# Nanobody design against a Pricia sp. tail protein

Target, tail protein from Pricia sp.: MSALRENAITLLESAVVDLQNADPKTTVFTVPTGKTMVVTHVVIRSPSGSLAGGTDFDIGSGANADTWRQTISLTSMTAVTDYMVIPSIAATPVKYTLEAAAAAFGIKPITGATADVTATMDVFGYLF

Starting nanobody (VHH), numbered sequentially along the chain: QVQLVESGGGLVQAGGSLRLSCAASGFTVSNYDTYWYRQAPGKEREWVAAIEPLGGSPEYADSVKGRFTISRDNAKNTVYLQMNSLKPEDTAVYYCYVVLYQKYWGQGTQVTVSA

The predicted pose of the binder on its target:
């Protein structure tokens, strides 16, 4: 906990994402040429309505957005003032792979919200 | 003002080809995912193809893999859908779609494939 002054985690990008139905991935951040990304956590905030029914989302790069976290439920975000912080780790240690240059990091609904809703997704981490 | 304008639809015989265009204005199309959807009469709108920002990989629905190709011309700020080996089941209104600060849909272009 409590990182000191070096290698501070930053907000890399924020974007509006489509969280309805099992749609193709919405990309939030594409890793710049010559860089590699560590994602530390994601924040989902400012939903346009209730995310009820959204029981399965994958987060990451590639067509299936599954390189970082899988099977995230957002269904409890029923008010526009709700937010959720999604850390990189689960209850047991999990190995992740670095995101290479040109990786398009985003979110894909597998079982998305029943309503026609969006939210803002913030990607936190660092580039090296 | 964000706009998406589809064109290139029409009537074609089965086995033929069409190229659809989605001209974008008010934003740089290469910075966002762009999708093609279609809707046949009496059916729900269904996803067809997607292209990622900035040279990312295209993706396709199983029903069109190997027959359709999505591409982008950054100089024209336009996304294309090349449709080959068309079948009557491909008959639909085709829409392009993006998410910026909200969801944006084009007006659609009709594709009709006759037997």
């Amino acid at each position: 906990m409590s990182a000191l002054r070096e290698n501070a985690i930053t907000l890399l990008e924020s974007a509006v994402v489509d969280l309805q139905n099992a749609d193709p991935k919405t990309t939030v951040f594409t890793v710049p040429t010559g860089k590699t990304m560590v994602v530390t956590h994601v924040v989902i905030r400012s939903p346009s309505g209730s995310l009820a029914g959204g029981t399965d989302f994958d987060i990451g790069s590639g067509a299936n957005a599954d390189t970082w976290r899988q099977t995230i439920s957002l269904t409890s975000m029923t008010a526009v003032t709700d937010y959720m912080v999604i850390p990189s780790i689960a209850a047991t240690p999990v190995k992740y792979t670095l995101e290479a240059a040109a990786a398009a990091f985003g979110i894909k609904p597998i079982t998305g919200a029943t309503a026609d809703v969006t939210a803002t997704m913030d990607v936190f981490g660092y580039l090296f | 003002q964000v706009q998406l304008v589809e064109s290139g639809g029409g009537l074609v015989q089965a086995g033929g080809s069409l190229r659809l265009s989605c001209a974008a204005s008010g934003f740089t199309v290469s910075n966002y995912d762009t999708y093609w959807y279609r809707q046949a009469p009496g059916k729900e709108r269904e996803w067809v193809a997607a292209i990622e920002p900035l040279g990312g990989s295209p993706e396709y629905a199983d029903s069109v893999k190997g027959r359709f190709t999505i591409s982008r011309d950054n100089a024209k700020n336009t996304v294309y859908l090349q449709m080959n080996s068309l079948k009557p089941e491909d008959t639909a209104v085709y829409y392009c779609y993006v998410v910026l600060y909200q969801k944006y849909w084009g007006q659609g272009t009709q594709v009709t494939v006759s037997a």

All structures and binding outcomes here were computed by a predictive model, and none was measured experimentally.

## Trial 1

Seemingly, the Y97->W/L100->F variant had far lower predicted affinity than the starting nanobody, which remained the reference (the best design so far). In the binder's CDR3, Y97 had hydrogen-bonded to target D18, while L100 only grazed target V16. The variant could not be placed reliably on the target. Tryptophan is bulkier and lacks tyrosine's hydroxyl, so it may have suited the acidic D18 poorly, though neither swap was tested alone.

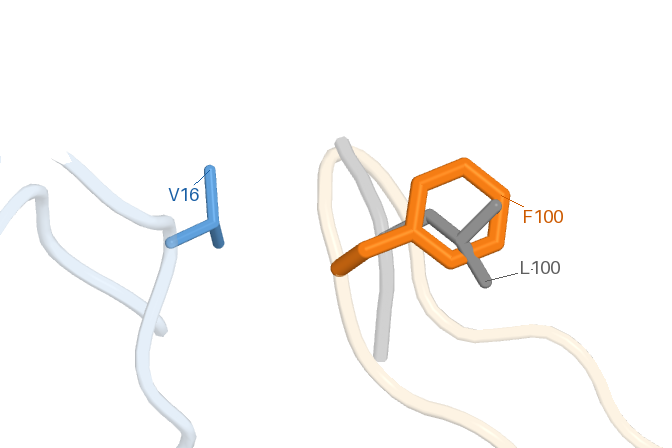
L100->F near target V16, with the variant overlaid on the earlier pose, the old side chain in gray, the new one in orange and the target in blue. Only one of the repeated predictions is pictured each time, with dashes for its possible hydrogen bonds; the text goes by what most predictions agree on, which may be fewer bonds.

## Trial 2

When Y35->M/E52->W was modeled, the complex was strongly destabilized. The binder's Y35, in CDR1, had rested against target P24 and hydrogen-bonded to the backbone of K25. Its E52, in CDR2, had formed a salt bridge with target K25 and touched A104. No dependable pose emerged, possibly because both polar links to K25 were removed together: methionine has no hydroxyl and tryptophan no charge.

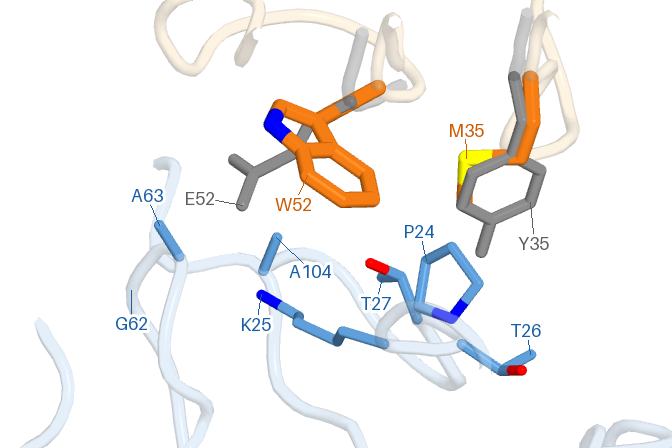
Y35->M/E52->W with target residues including P24, K25 and A104.

## Trial 3

By the model's reckoning, Y97->R/V99->I was a stronger binder than the reference, and both CDR3 swaps were kept. Where Y97 had offered a hydrogen bond to target D18, R97 formed salt bridges with both D18 and D23. I99 retained valine's contact with target V16 and also reached D18, while the binder's K103 gained a salt bridge to target D23. A long cationic side chain probably suited these neighboring aspartates, and isoleucine's extra carbon may have improved the fit.

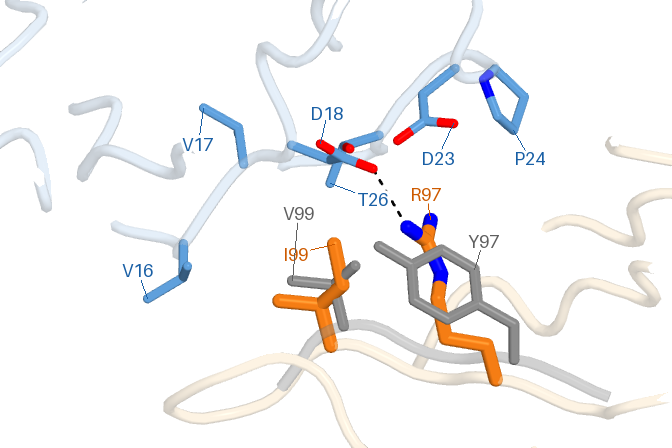
Y97->R/V99->I with target V16, D18 and D23.

## Trial 4

The T34->M/Y101->D variant appeared to have higher predicted affinity and became the reference. Position 34 in CDR1 had no persistent target contact as either residue, and position 101 in CDR3 only brushed target V16 before and after. Elsewhere, the binder's framework residue Y37 settled against target D23, to which it already hydrogen-bonded. The contacts at the swapped positions did not explain the gain.

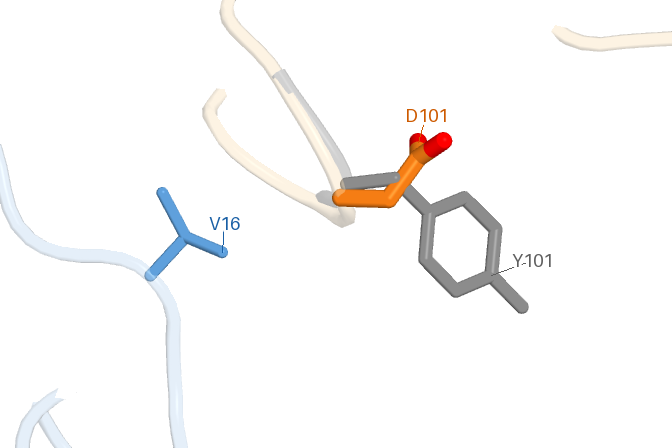
Y101->D near target V16.

## Trial 5

Modeling D33->S/I99->L destabilized the complex severely. The binder's D33, in CDR1, had lain against target T27 and hydrogen-bonded to both its side chain and its backbone, whereas the shorter S33 hardly reached it. L99 kept the contacts with target V16 and D18 and added V17. The binder's E52 picked up a hydrogen bond to target T27, but its P53 lost contact with T27 and its K103 with target T118. The new contacts apparently could not make up for the loosened hold on T27, although leucine's different branching may also have contributed.

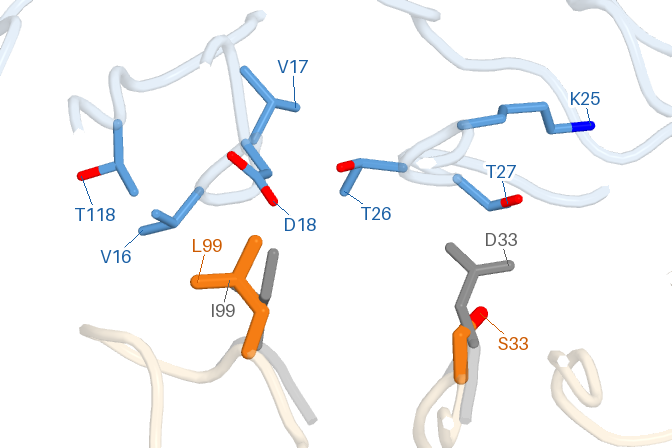
D33->S/I99->L with target residues including V16, V17, D18 and T27.

## Trial 6

The model rated D33->N/L100->T a much weaker binder than the reference and found no convincing pose for it. L100 had been marginal to the interface, just skimming target V16, so the loss of D33 was the likelier cause. Asparagine is about the size of aspartate, but it is neutral and trades an acceptor oxygen for a donor group, which could have upset the hydrogen bonds to target T27.

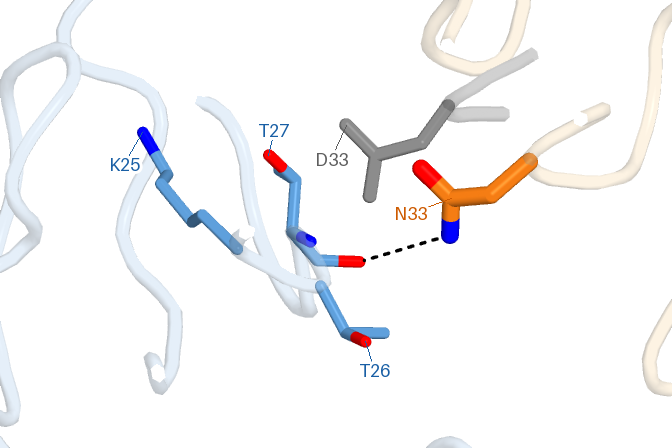
D33->N with target K25, T26 and T27.

## Trial 7

For D33->Y/Y35->G, predicted affinity seemed to fall far below that of the reference. These CDR1 residues had held one stretch of the target, D33 at T27 and Y35 at P24 and the K25 backbone. The variant's placement was uncertain. Glycine left nothing to cover P24, and a tyrosine ring may have been too large for the space beside T27.

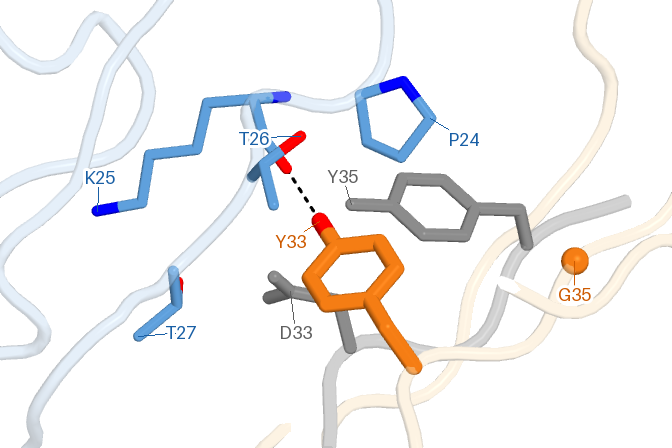
D33->Y/Y35->G with target P24, K25, T26 and T27.

## Trial 8

With R97->L/I99->T modeled, the complex was greatly destabilized and had no well-defined arrangement. Leucine could not reproduce R97's salt bridges and would have put a nonpolar group beside target D18 and D23. Threonine kept isoleucine's branching but offered less hydrophobic surface to target V16. The lost charge was a plausible cause, though this pair could not separate the two effects.

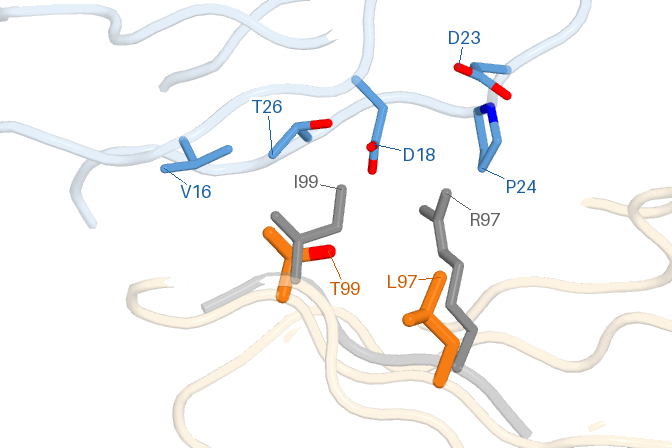
R97->L/I99->T with target residues including V16, D18 and D23.

## Trial 9

As the model judged it, M34->Q/L100->R bound about as well as the reference, and the swaps were not kept. Like methionine, Q34 made no lasting contact with the target, and R100 only skirted target V16, as leucine had. Both positions seemed to tolerate polar side chains. The added positive charge found no acidic partner on the target.

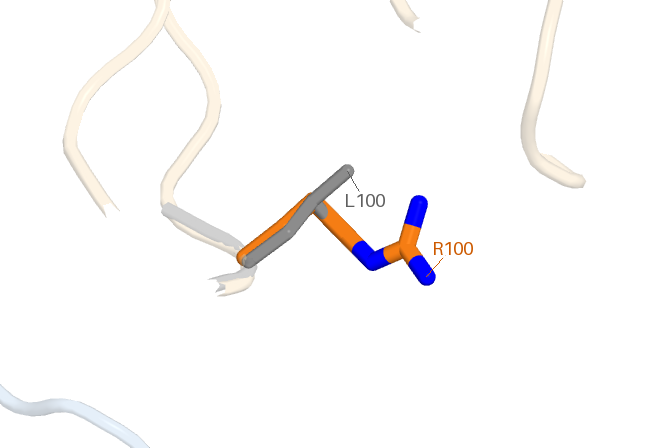
L100->R, with no target residue near enough to be drawn.

## Trial 10

Seemingly, I99->Y/K103->R had much lower predicted affinity than the reference. I99 had fitted against target V16 and D18. K103, also in CDR3, had lain along target D18 and T118 and formed salt bridges with D18, D23 and D116. The model could not settle on a pose for the variant. Arginine preserved the charge, so shape was the more likely problem: its broad guanidinium group, the ring of Y99 or both may have crowded the area around D18.

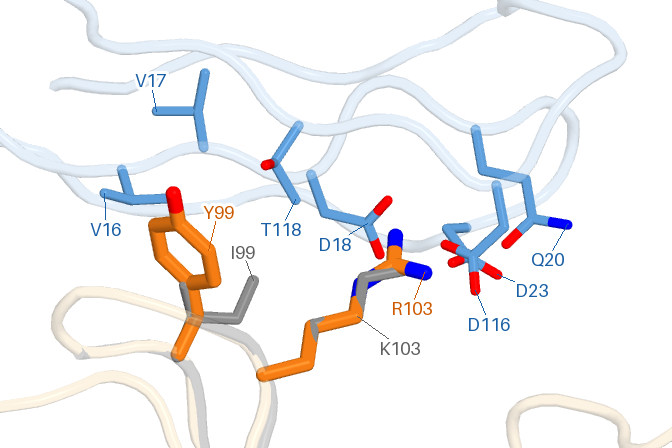
I99->Y/K103->R overlaid on the earlier pose, with target residues including V16, D18, D23, D116 and T118.

## Trial 11

When R97->Y/I99->V was modeled, the complex became far less stable. This reversed trial 3 while retaining M34 and D101. Y97 made only a hydrogen bond to target D18 in place of the salt bridges to D18 and D23, and V99 touched target V16 but no longer D18. The binder's Y37 also lost its snug fit against target D23, and its K103 lost the salt bridge to that residue. The result supported the value of R97 and I99 as a pair.

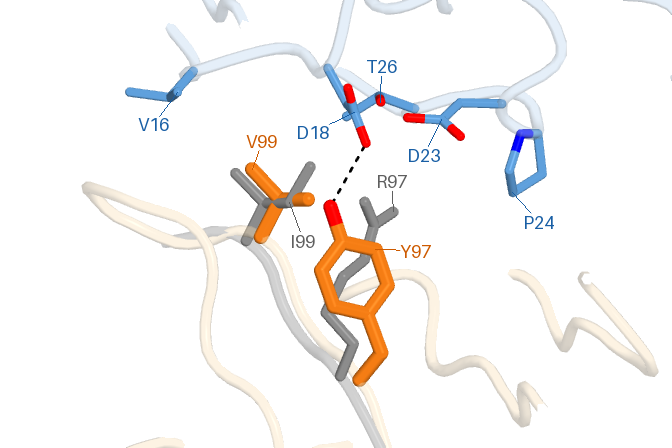
R97->Y/I99->V with target V16, D18 and D23.

## Trial 12

By the model's reckoning, D33->L/L54->R was a far weaker binder than the reference, with no trustworthy pose. L54, in CDR2, had made only glancing contact with target T30, so there was little to lose there, although arginine might have introduced a poor fit. Leucine's side chain at position 33 could not accept the hydrogen bonds from target T27, which again pointed toward a need for aspartate.

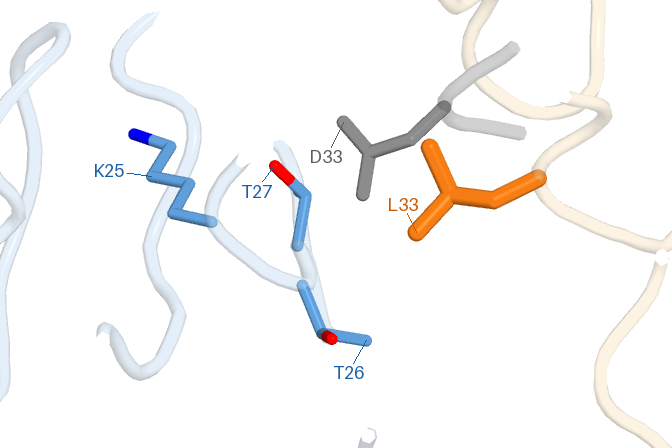
D33->L with target K25, T26 and T27.

## Trial 13

The L54->I/G55->Y variant seemed to exceed the reference in predicted affinity, and both CDR2 swaps were carried forward. I54 sat firmly against target T30, which leucine had scarcely reached. G55 had made no consistent contact, but Y55 lay against target T30 and A102 and hydrogen-bonded to target T33. Together they extended the interface, probably because the branched chain and the ring covered these small side chains while the tyrosine hydroxyl found a polar partner.

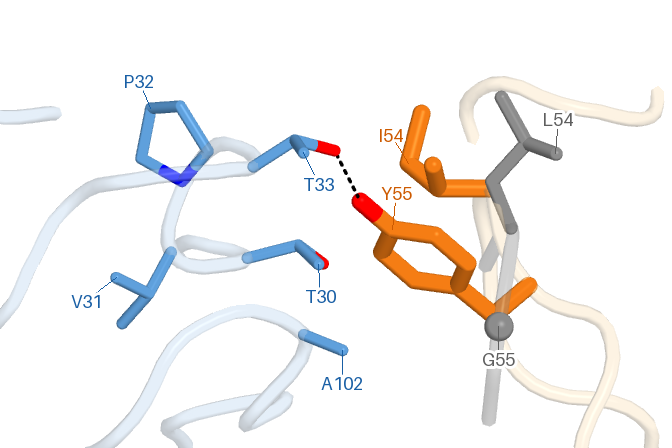
L54->I/G55->Y with target residues including T30, T33 and A102.

## Trial 14

In the model, D33->N/Y55->K markedly destabilized the complex. N33 touched target T26 and T27 and kept the hydrogen bond to the T27 backbone, but lost the one to its side chain. K55 maintained none of tyrosine's contacts with target T30, T33 and A102. The binder's Y35 also lost its hydrogen bond to the target K25 backbone, and its E52 parted from target A104. Its E59 left target A63 and formed a salt bridge with target K108, which apparently did not offset the weakening across CDR1 and CDR2.

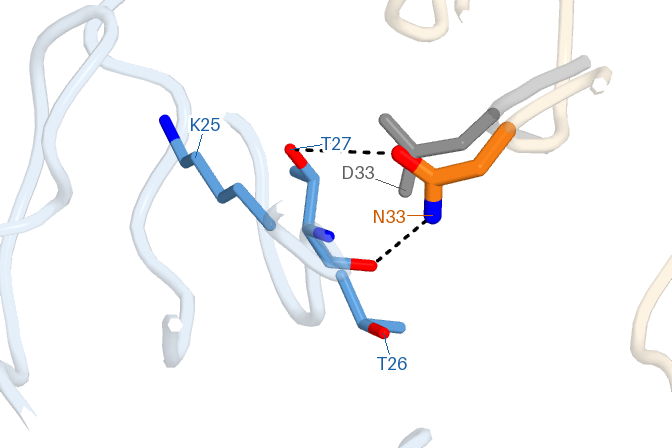
D33->N beside target K25, T26 and T27.

## Trial 15

The model considered I99->T/L100->Y about as good a binder as the reference, which stayed in place. T99 kept isoleucine's contacts with target V16 and D18 and added a hydrogen bond to D18, while Y100 remained as peripheral to V16 as leucine. In exchange, the binder's Y37 lost its hydrogen bond to target D23, and its K103 lost a salt bridge to target D18 and a hydrogen bond to Q20. Gains and losses may have canceled. The tolerance of threonine here suggested that R97->L had been the main problem in trial 8, although the background differed.

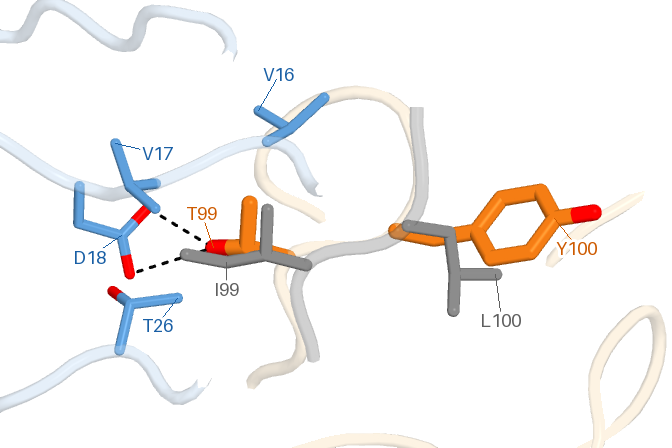
I99->T/L100->Y with target V16, V17, D18 and T26.

## Trial 16

Predicted affinity appeared to drop sharply with D33->Y/R97->G, and the variant had no reliable position on the target. Tyrosine replaced the carboxylate that hydrogen-bonded to target T27, and glycine removed the side chain that bridged target D18 and D23. With CDR1 and CDR3 disturbed together, either swap could have been responsible.

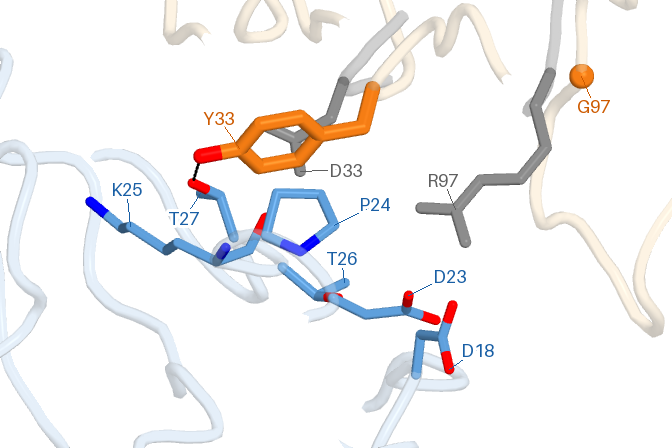
D33->Y/R97->G with target residues including D18, D23 and T27.

## Trial 17

When R97->Y/D101->R was modeled, the complex was destabilized, and the reference was retained. Y97 again made a hydrogen bond to target D18 in place of arginine's salt bridges, and the binder's K103 lost its links to target Q20 and D23. R101 only brushed target V16, as aspartate had. Positive charge evidently had to be within reach of the target's aspartates, and moving it to position 101 did not compensate.

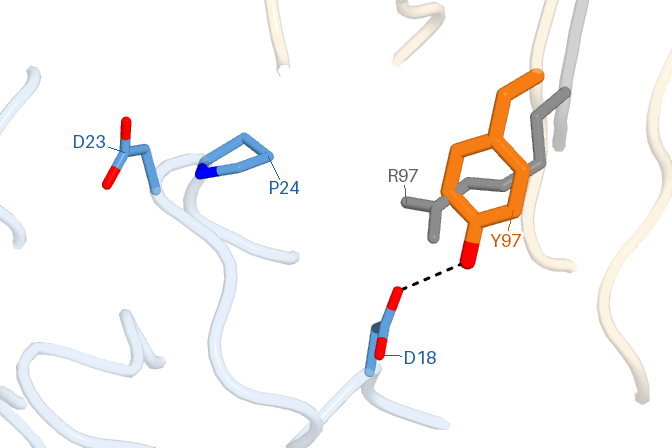
R97->Y with target D18, D23 and P24.

## The final design

The best design came from trial 13 and carried T34->M/L54->I/G55->Y/Y97->R/V99->I/Y101->D. It was predicted to bind far better than the starting nanobody, with a confidently modeled interface.

Final sequence: QVQLVESGGGLVQAGGSLRLSCAASGFTVSNYDMYWYRQAPGKEREWVAAIEPIYGSPEYADSVKGRFTISRDNAKNTVYLQMNSLKPEDTAVYYCRVILDQKYWGQGTQVTVSA

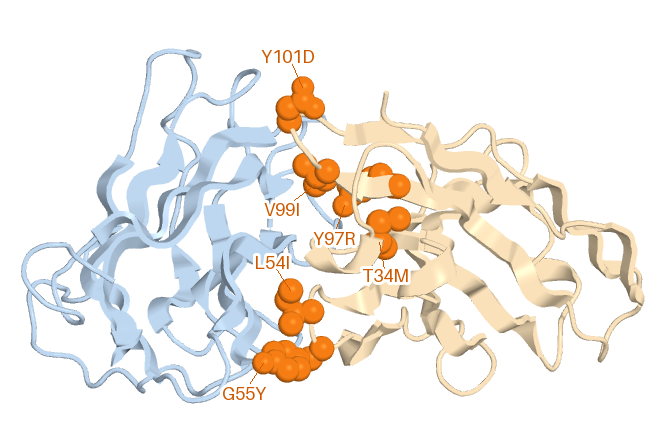
The whole final complex, with the target in pale blue, the binder in pale orange and the side chains that differ from the start as orange spheres.

## What this target wants

Because swaps were made in pairs, the preferences at single positions were inferred. The predictions favored positive charge facing the target's acidic patch, with binder R97 reaching D18 and D23, and binder K103 reaching both of those and D116. Next to them, position 99 suited a compact, beta-branched side chain against target V16 and D18, either isoleucine or threonine.

Along the target's D23 to T27 stretch, the predictions favored keeping the binder's original residues: D33 to accept hydrogen bonds from T27, Y35 to cover P24 and bond to the K25 backbone, and E52 to pair with K25. Binder Y37, W47 and P53 also supported this stretch but were never varied. In CDR2, the model preferred I54 with Y55, which supplied nonpolar surface for target T30 and A102 and a hydroxyl for target T33.

Binder positions 34, 100 and 101 made little or no direct contact, although M34 and D101 together gave an unexplained predicted gain. The changes to avoid were replacing D33, even with asparagine, removing the charge at 97 and giving up the ring at 35, since every variant that did so was predicted to bind worse. Adding bulk at 99 and 103 together was also disfavored.